# Designing a nanobody against Immunity protein 8

Target, Immunity protein 8 from Bacteroidota: MEDLIERVWEHSQNNPEGFTLNLETLRPVKFGISVAYFETQNSHDKESLEKVISHALRHEKIVGGWLNYGNGKFYFDSVRIFKNSELEEAIEFAKDNEQLKIYDLTNLKEINIAKG

Starting nanobody: QVQLVETGGGLVQPGGSLRLSCTASGFTSGDYMDNWVRQAPGKGLEWLSGIITDTGRPYYADSVKGRFTISRDNAKNTLYLQMNSLQPDDTAVYFCARSEQSYYGRRFDYWGQGTQVTVSS

Predicted structure:
Amino acid sequence: MEDLIERVWEHSQNNPEGFTLNLETLRPVKFGISVAYFETQNSHDKESLEKVISHALRHEKIVGGWLNYGNGKFYFDSVRIFKNSELEEAIEFAKDNEQLKIYDLTNLKEINIAKG
Amino acid sequence: QVQLVETGGGLVQPGGSLRLSCTASGFTSGDYMDNWVRQAPGKGLEWLSGIITDTGRPYYADSVKGRFTISRDNAKNTLYLQMNSLQPDDTAVYFCARSEQSYYGRRFDYWGQGTQVTVSS
Repeated sequence: MEDLIERVWEHSQNNPEGFTLNLETLRPVKFGISVAYFETQNSHDKESLEKVISHALRHEKIVGGWLNYGNGKFYFDSVRIFKNSELEEAIEFAKDNEQLKIYDLTNLKEINIAKG
Repeated sequence: QVQLVETGGGLVQPGGSLRLSCTASGFTSGDYMDNWVRQAPGKGLEWLSGIITDTGRPYYADSVKGRFTISRDNAKNTLYLQMNSLQPDDTAVYFCARSEQSYYGRRFDYWGQGTQVTVSS
């Protein structure tokens, strides 16, 4: 656990642009649609990263990281990856997790979750 | 329209120093990350350093920590890269790139034309 926390933390310091990392392989996830779980919101320190990693290990074993340009904090999320053909399922999962945005790793773009 | 223009490249001897500049124009207000990225001959793109335009907080790749310093002059809307202790393997085309806020993966939204840096005796 602590070795994994340190490795993901160091990865964030070297990848301020953001990342999606498979915790079993320690390799980037390059394809699919990433949707964050609600339970790991606002995670931007080592204590909360431990909770994110624990959650991910019980679920998809994938951690996303991103730098908030507005406040300079690096955030971590436990994420679920959907196939690009599963966009409707990804949107439904995002709504269930109160996410306003999801990320298309394949096409490197953000998808806004529409209201109404 | 938006533009990024690099200057300051050139030929330098091993151990030498060089300062690159990148002037941004035409961008709307907002939070950006300004970046330096290089491409050595026959190789892919390598991210070197970034800086948040609002806070000035810098980030560095391990390969350049201690040798390269990123900075901004906000009054001139100009990004700098101070490069010290240059070696032949630093030879590359150096690009500035500006990113809008992104999640879980890198996206460089805007690119300059690049400036050549050659380190040779």

The site spans strands bearing target Thr20, Trp66, Leu67, Asp77, Tyr103 and Glu110, loops bearing Pro16, Glu17 and Tyr69, and Asn14 on a helix. The binder meets it with all three CDR loops and some framework residues. Numbering is sequential along each chain, with no antibody scheme, and both chains have a Tyr103.

All structures and binding effects here are model predictions, and experiments could show something different. Each trial mutates the parent, the best design so far.

## Trial 1: I52L and Y104L

Problem: What happens when leucine replaces both Ile52 in CDR2 and Tyr104 in CDR3?

Solution: The pair is predicted to impair binding, so the parent stays. Binder Ile52 rests against target Leu67 and Tyr69. Binder Tyr104 lies against target Gly64, Gly65, Trp66 and Tyr103 and hydrogen-bonds to Asp77. The variant cannot be placed reliably. Losing the tyrosine's ring and hydroxyl is a plausible cause, but neither mutation is tested alone.

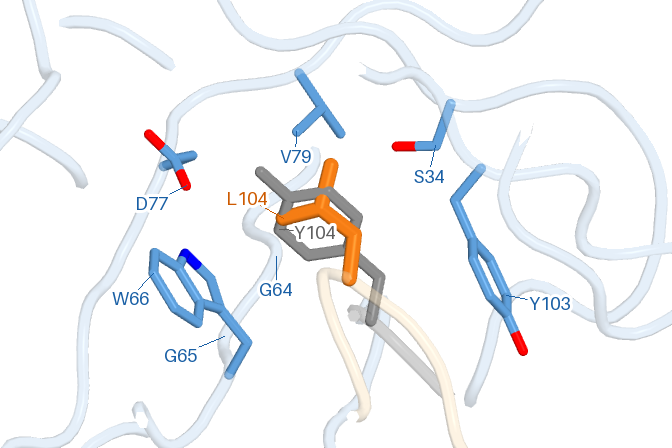
Y104L, with the old side chain gray, the new one orange and target residues, including Trp66 and Asp77, blue. These views use one predicted model apiece and draw its polar contacts as dashes; some don't hold up in repeat predictions, and the text doesn't count them.

## Trial 2: R106P

Problem: How does proline compare with Arg106 in CDR3?

Solution: The variant is about as likely to bind, by the model, and is not kept. Proline still touches target Glu17 but loses arginine's salt bridge, while its backbone hydrogen-bonds to target Tyr103. Binder Arg107 pairs with target Glu110 but nears the like-charged Lys101, and some packing against target Leu67 and Tyr69 disappears. These gains and losses may cancel.

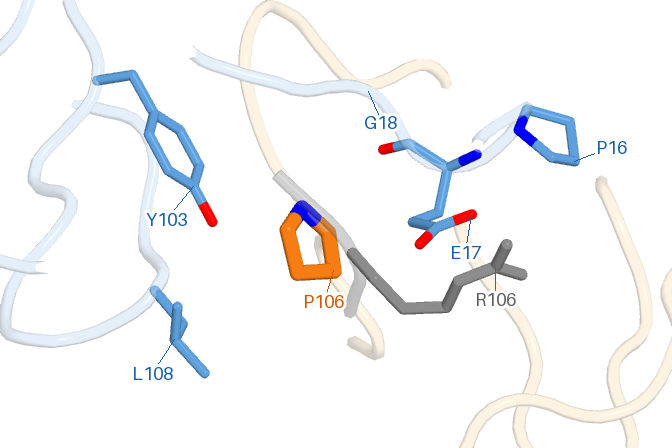
R106P beside target Glu17, Gly18 and Tyr103.

## Trial 3: Y103W

Problem: What does the larger tryptophan do in place of CDR3's Tyr103?

Solution: Predicted binding is essentially unchanged, and the parent stays. The tyrosine lies against target Trp66 and Glu110. Another aromatic ring might cover the same surface, though the variant's position is too uncertain to tell.

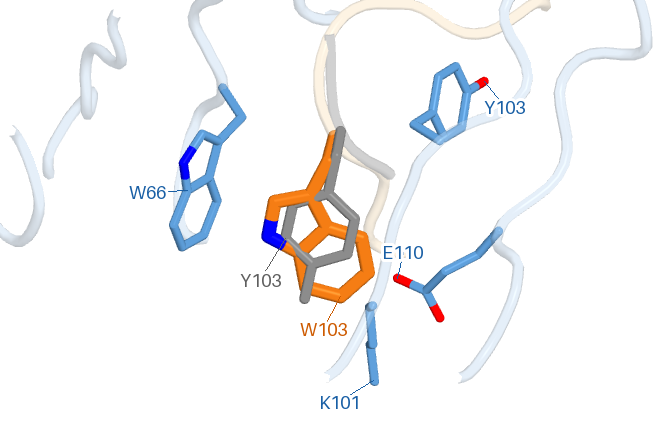
Y103W near target Trp66, Tyr103 and Glu110.

## Trial 4: Y103T

Problem: What if binder Tyr103 becomes threonine instead?

Solution: By the model, this design is less likely to bind, so tyrosine remains. No dependable complex emerges. Threonine retains a hydroxyl but is probably too short to replace a ring against target Trp66 and Glu110.

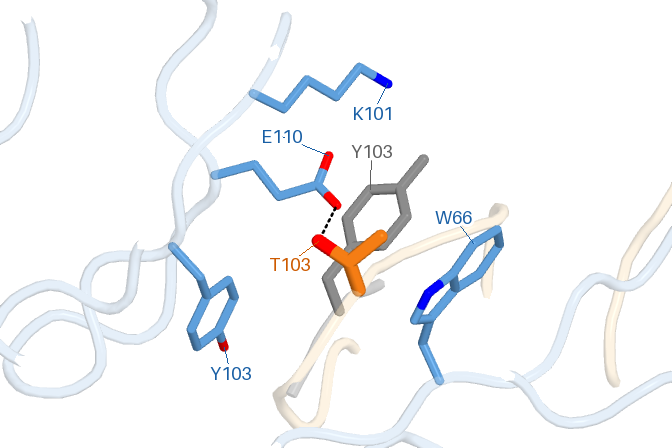
Y103T with target Trp66, Lys101 and Glu110.

## Trial 5: R57F

Problem: What follows from exchanging CDR2's Arg57 for phenylalanine?

Solution: The mutation is predicted to improve binding and enters the parent. Arginine hydrogen-bonds to the backbone of target Gly72, whereas phenylalanine makes no lasting contact with the target. The contacts do not explain the gain.

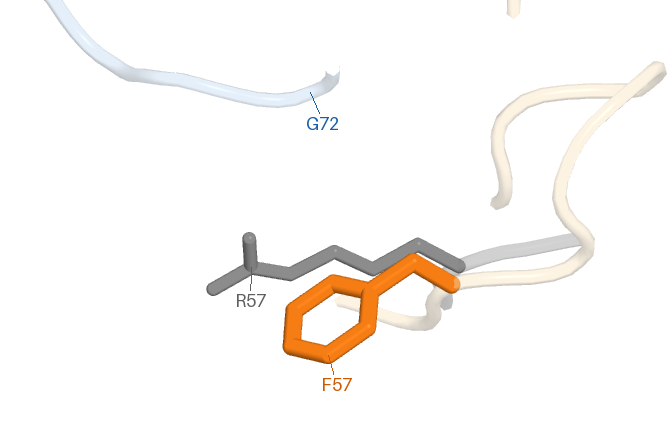
R57F near target Gly72.

## Trial 6: Y103T and Y104D

Problem: How does the binder fare with threonine and aspartate replacing its adjacent CDR3 tyrosines?

Solution: It is far less likely to bind, by the model, and both mutations are dropped. In the parent, both rings press against target Trp66 and Tyr103. The variant has no reliable placement, but it plausibly suffers from losing that aromatic surface and bringing a negative charge toward target Asp77.

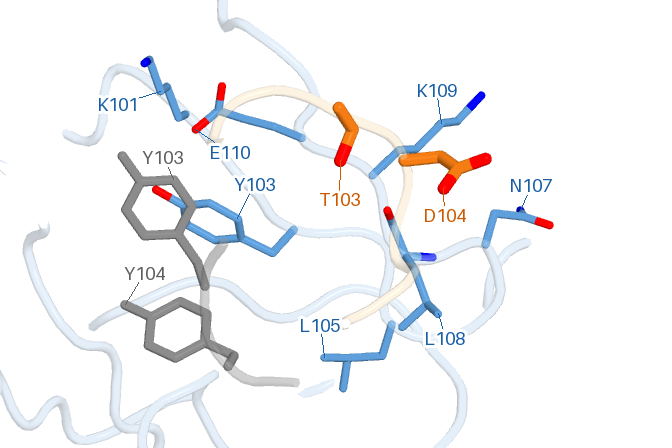
Y103T and Y104D laid onto the parent's pose, with target Lys101, Tyr103, Leu108 and Glu110.

## Trial 7: F108N

Problem: What is the effect of polar asparagine at CDR3's Phe108?

Solution: The model sees little change in binding, so the parent is retained. Neither side chain touches the target consistently, which may explain the tolerance. Nearby, binder Arg106 shifts its packing from target Glu17 to Leu108, while binder Arg107 forms a salt bridge with Glu17.

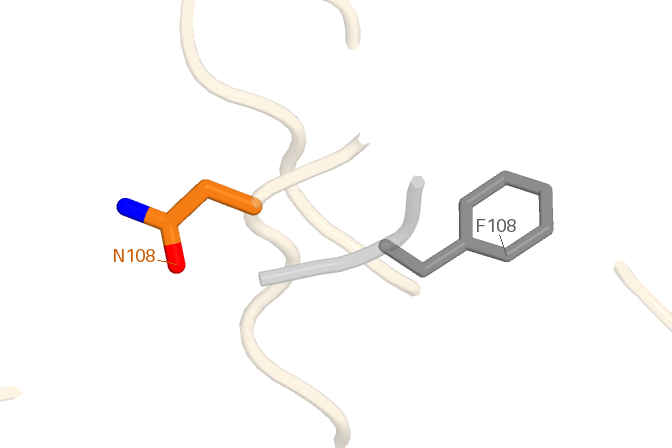
F108N, with the old binder laid onto the new pose and no target residue close enough to draw.

## Trial 8: S99H and Y103M

Problem: What comes of putting histidine at 99 and methionine at 103 in CDR3?

Solution: Together they are predicted to impair binding severely, and neither is kept. Binder Ser99 only grazes target Tyr69, while binder Tyr103 meets target Trp66, Tyr103 and Glu110. Flexible methionine may replace a flat ring poorly, or histidine may crowd its surroundings. The new geometry is uncertain, and the effects cannot be separated.

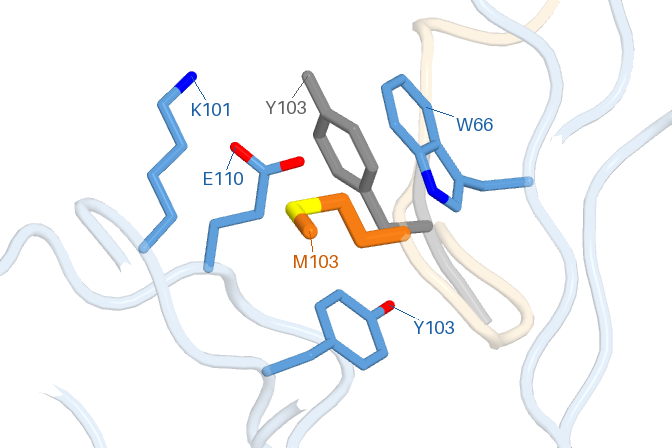
Y103M beside target Trp66, Tyr103 and Glu110.

## Trial 9: Y103G and F108Y

Problem: How does CDR3 respond to glycine at 103 with tyrosine at 108?

Solution: Binding becomes less likely, by the model, leaving the parent in place. Binder Phe108 has no stable target contact to lose, whereas glycine removes the ring facing target Trp66 and loosens the backbone. That makes Y103G the likelier cause, although no trustworthy structure supports the inference.

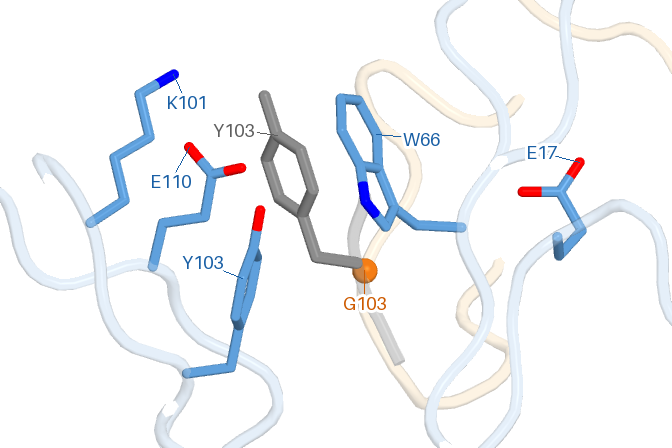
Y103G with target Glu17, Trp66 and Glu110.

## Trial 10: Y59T

Problem: What happens when CDR2's Tyr59 becomes threonine?

Solution: This mutation is predicted to impair binding and is set aside. Tyrosine rests on target Pro16 and Leu67 and hydrogen-bonds to the Gly72 backbone; threonine reaches only Pro16. Binder Met33 also loses its contact with that proline. A new backbone hydrogen bond from binder Glu100 to target Tyr69 apparently fails to compensate.

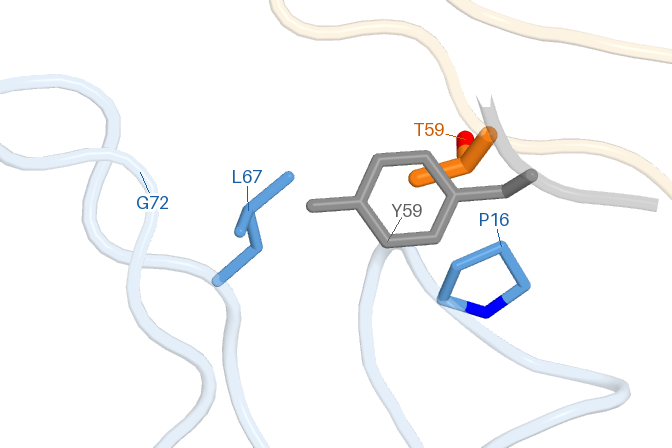
Y59T among target Pro16, Leu67 and Gly72.

## Trial 11: Y32L and Y103V

Problem: What results from leucine at CDR1's Tyr32 and valine at CDR3's Tyr103?

Solution: The model rates this variant less likely to bind, so the parent continues. Binder Tyr32 only brushes target Tyr69, while binder Tyr103 sits against target Trp66, Tyr103 and Glu110. Valine may lack the necessary reach, but the new contacts are unresolved and Y32L could contribute.

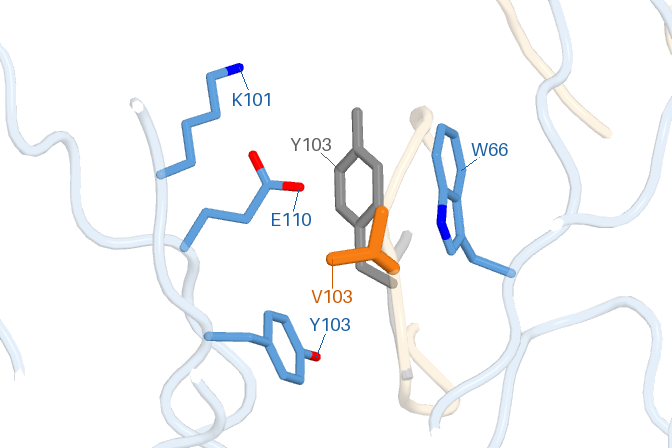
Y103V near target Trp66, Tyr103 and Glu110.

## Trial 12: D31T and T55I

Problem: What do threonine at CDR1's Asp31 and isoleucine at CDR2's Thr55 do together?

Solution: They are predicted to improve binding, and both carry forward. Binder Thr31 keeps aspartate's contact with target Tyr69 without the charge. Ile55 reaches target Asn71, where threonine had no regular partner, although binder Tyr59 loses contact with target Pro16. Added nonpolar surface along the target's Tyr69 loop may help, but neither mutation can take sole credit.

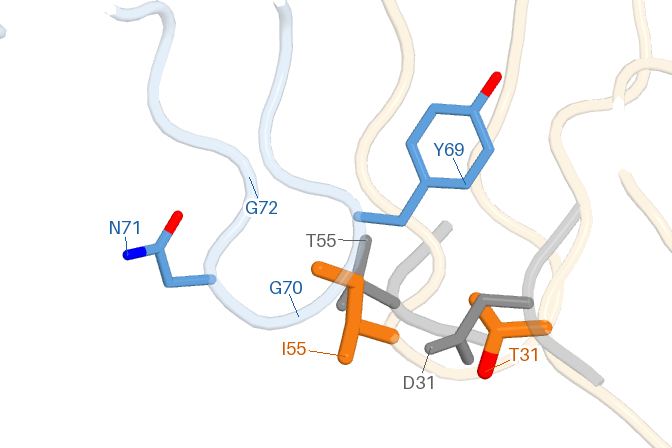
D31T and T55I along target Tyr69, Gly70, Asn71 and Gly72.

## Trial 13: G105A

Problem: What does adding a methyl group at CDR3's Gly105 do?

Solution: The alanine variant is more likely to bind, by the model, and becomes the parent. It keeps glycine's light contacts with target Glu17, Gly18, Phe19 and Tyr103 and also brushes Leu105 and Leu108. New hydrogen bonds join binder Ser102 to target Tyr103 and binder Tyr103 to target Glu110. Alanine may steady the loop in a shape that suits its neighbors.

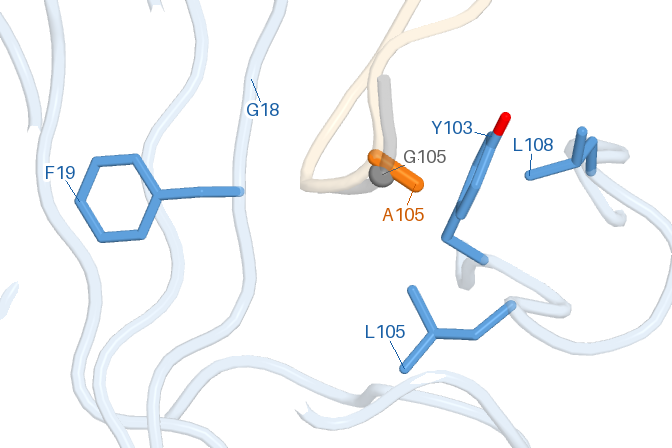
G105A beside target Phe19, Tyr103, Leu105 and Leu108.

## Trial 14: T31D and Y103L

Problem: What if binder position 31 returns to aspartate while 103 becomes leucine?

Solution: The combination is predicted to impair binding greatly and is discarded. Binder Thr31 contacts target Tyr69, and binder Tyr103 combines ring packing with a hydrogen bond to target Glu110, which leucine's side chain cannot make. That loss probably matters, though the variant's placement is unclear and the restored charge may also cost something.

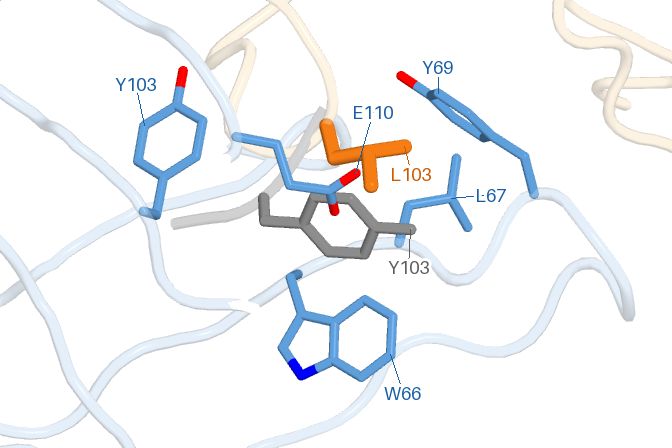
Y103L with target Trp66, Tyr69, Tyr103 and Glu110.

## Trial 15: F57K and S102T

Problem: How do lysine at CDR2's Phe57 and threonine at CDR3's Ser102 affect the design?

Solution: By the model, they make it more likely to bind, and both join the parent. Where phenylalanine only skims target Gly72, Lys57 packs against it and hydrogen-bonds to its backbone. Thr102 preserves serine's hydrogen bond to target Tyr103. Binder Met33 gains target Glu17 and binder Tyr59 regains Pro16, while binder Ile55 leaves Asn71. Arginine at 57 also bonded to Gly72 yet fared worse than phenylalanine, so that bond alone is an unlikely explanation.

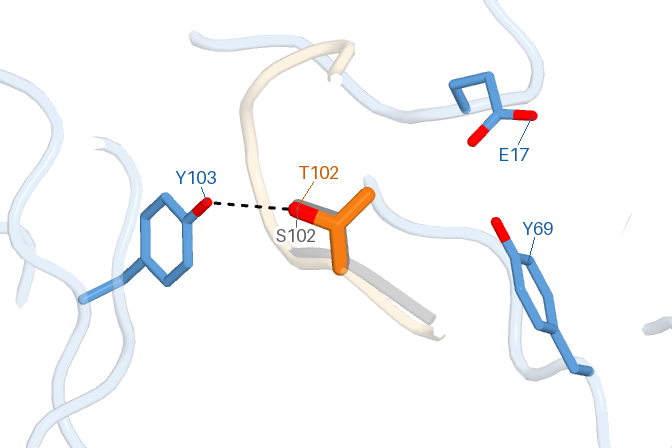
S102T near target Glu17, Tyr69 and Tyr103.

## Trial 16: R106P and F108Y

Problem: What happens when CDR3 takes proline at 106 together with tyrosine at 108?

Solution: This pair is predicted to improve binding and is adopted. Binder Arg106 lies against target Glu17 and hydrogen-bonds to Asn14, Asn15 and Gly18, whereas proline only grazes Glu17, Gly18 and Leu108. Binder Tyr108 keeps the contact that Phe108 has by now made with Glu17, and binder Asn35 gains one. Proline may stiffen the loop and let Glu17 settle against the binder. It was neutral alone in an earlier parent, so the gain may depend on Tyr108 or the intervening mutations.

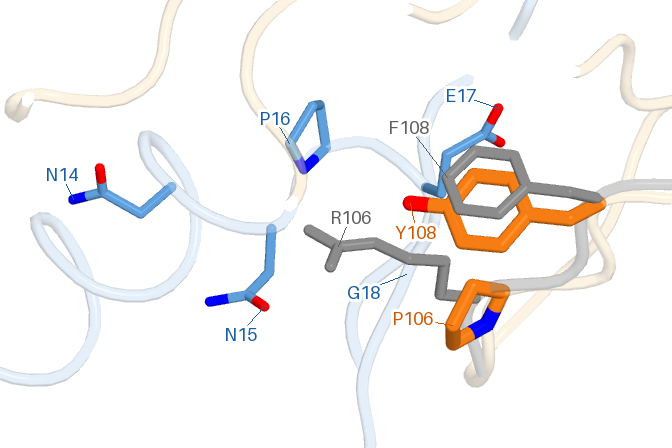
R106P and F108Y beside target Asn14, Asn15, Glu17 and Gly18.

## What this target wants from a binder

The best design overall: QVQLVETGGGLVQPGGSLRLSCTASGFTSGTYMDNWVRQAPGKGLEWLSGIITDIGKPYYADSVKGRFTISRDNAKNTLYLQMNSLQPDDTAVYFCARSEQTYYAPRYDYWGQGTQVTVSS

It carries D31T, T55I, R57K, S102T, G105A, R106P and F108Y. By the model, it is far more likely to bind than the starting nanobody, and its interface is predicted with confidence.

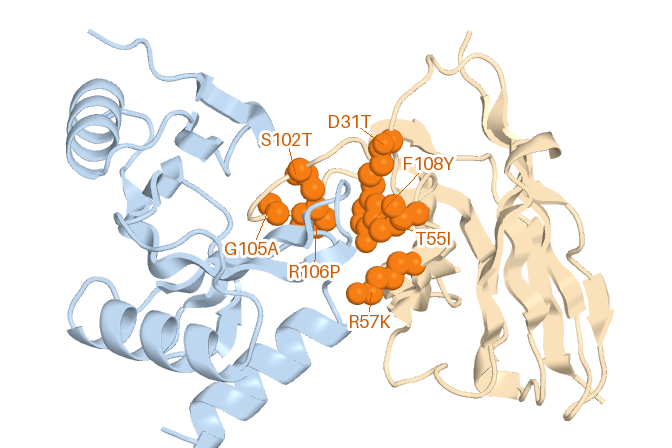
The final complex, with the target pale blue, the binder pale orange and side chains that differ from the start as orange spheres.

The predictions favor adjacent aromatic residues in CDR3 against target Trp66 and Tyr103. Binder Tyr104 hydrogen-bonds to target Asp77 and pairs its backbone with Phe19, Thr20 and Gly65, while binder Tyr103 hydrogen-bonds to target Glu110. Tyrosine is also favored at binder position 59, where it spans target Pro16, Leu67 and Gly72.

Around this core, binder Thr31, Met33, Ile52 and Gln101 surround target Tyr69, framework Trp47 and Asp62 meet target Asn14, and binder Asn35, Ser99 and Tyr108 engage target Glu17. The model prefers alanine to glycine at 105. It favors Thr31 with Ile55, Lys57 with Thr102, and Pro106 with Tyr108, though these gains are shown only as pairs.

The predictions argue against shortening binder Tyr59 or removing the rings at 103 and 104. Every variant with a nonaromatic residue at either CDR3 position fares worse, although only Y103T tests that loss alone. A salt bridge to target Glu17 appears dispensable, so the model favors preserving the aromatic contacts and adjusting the loops around them.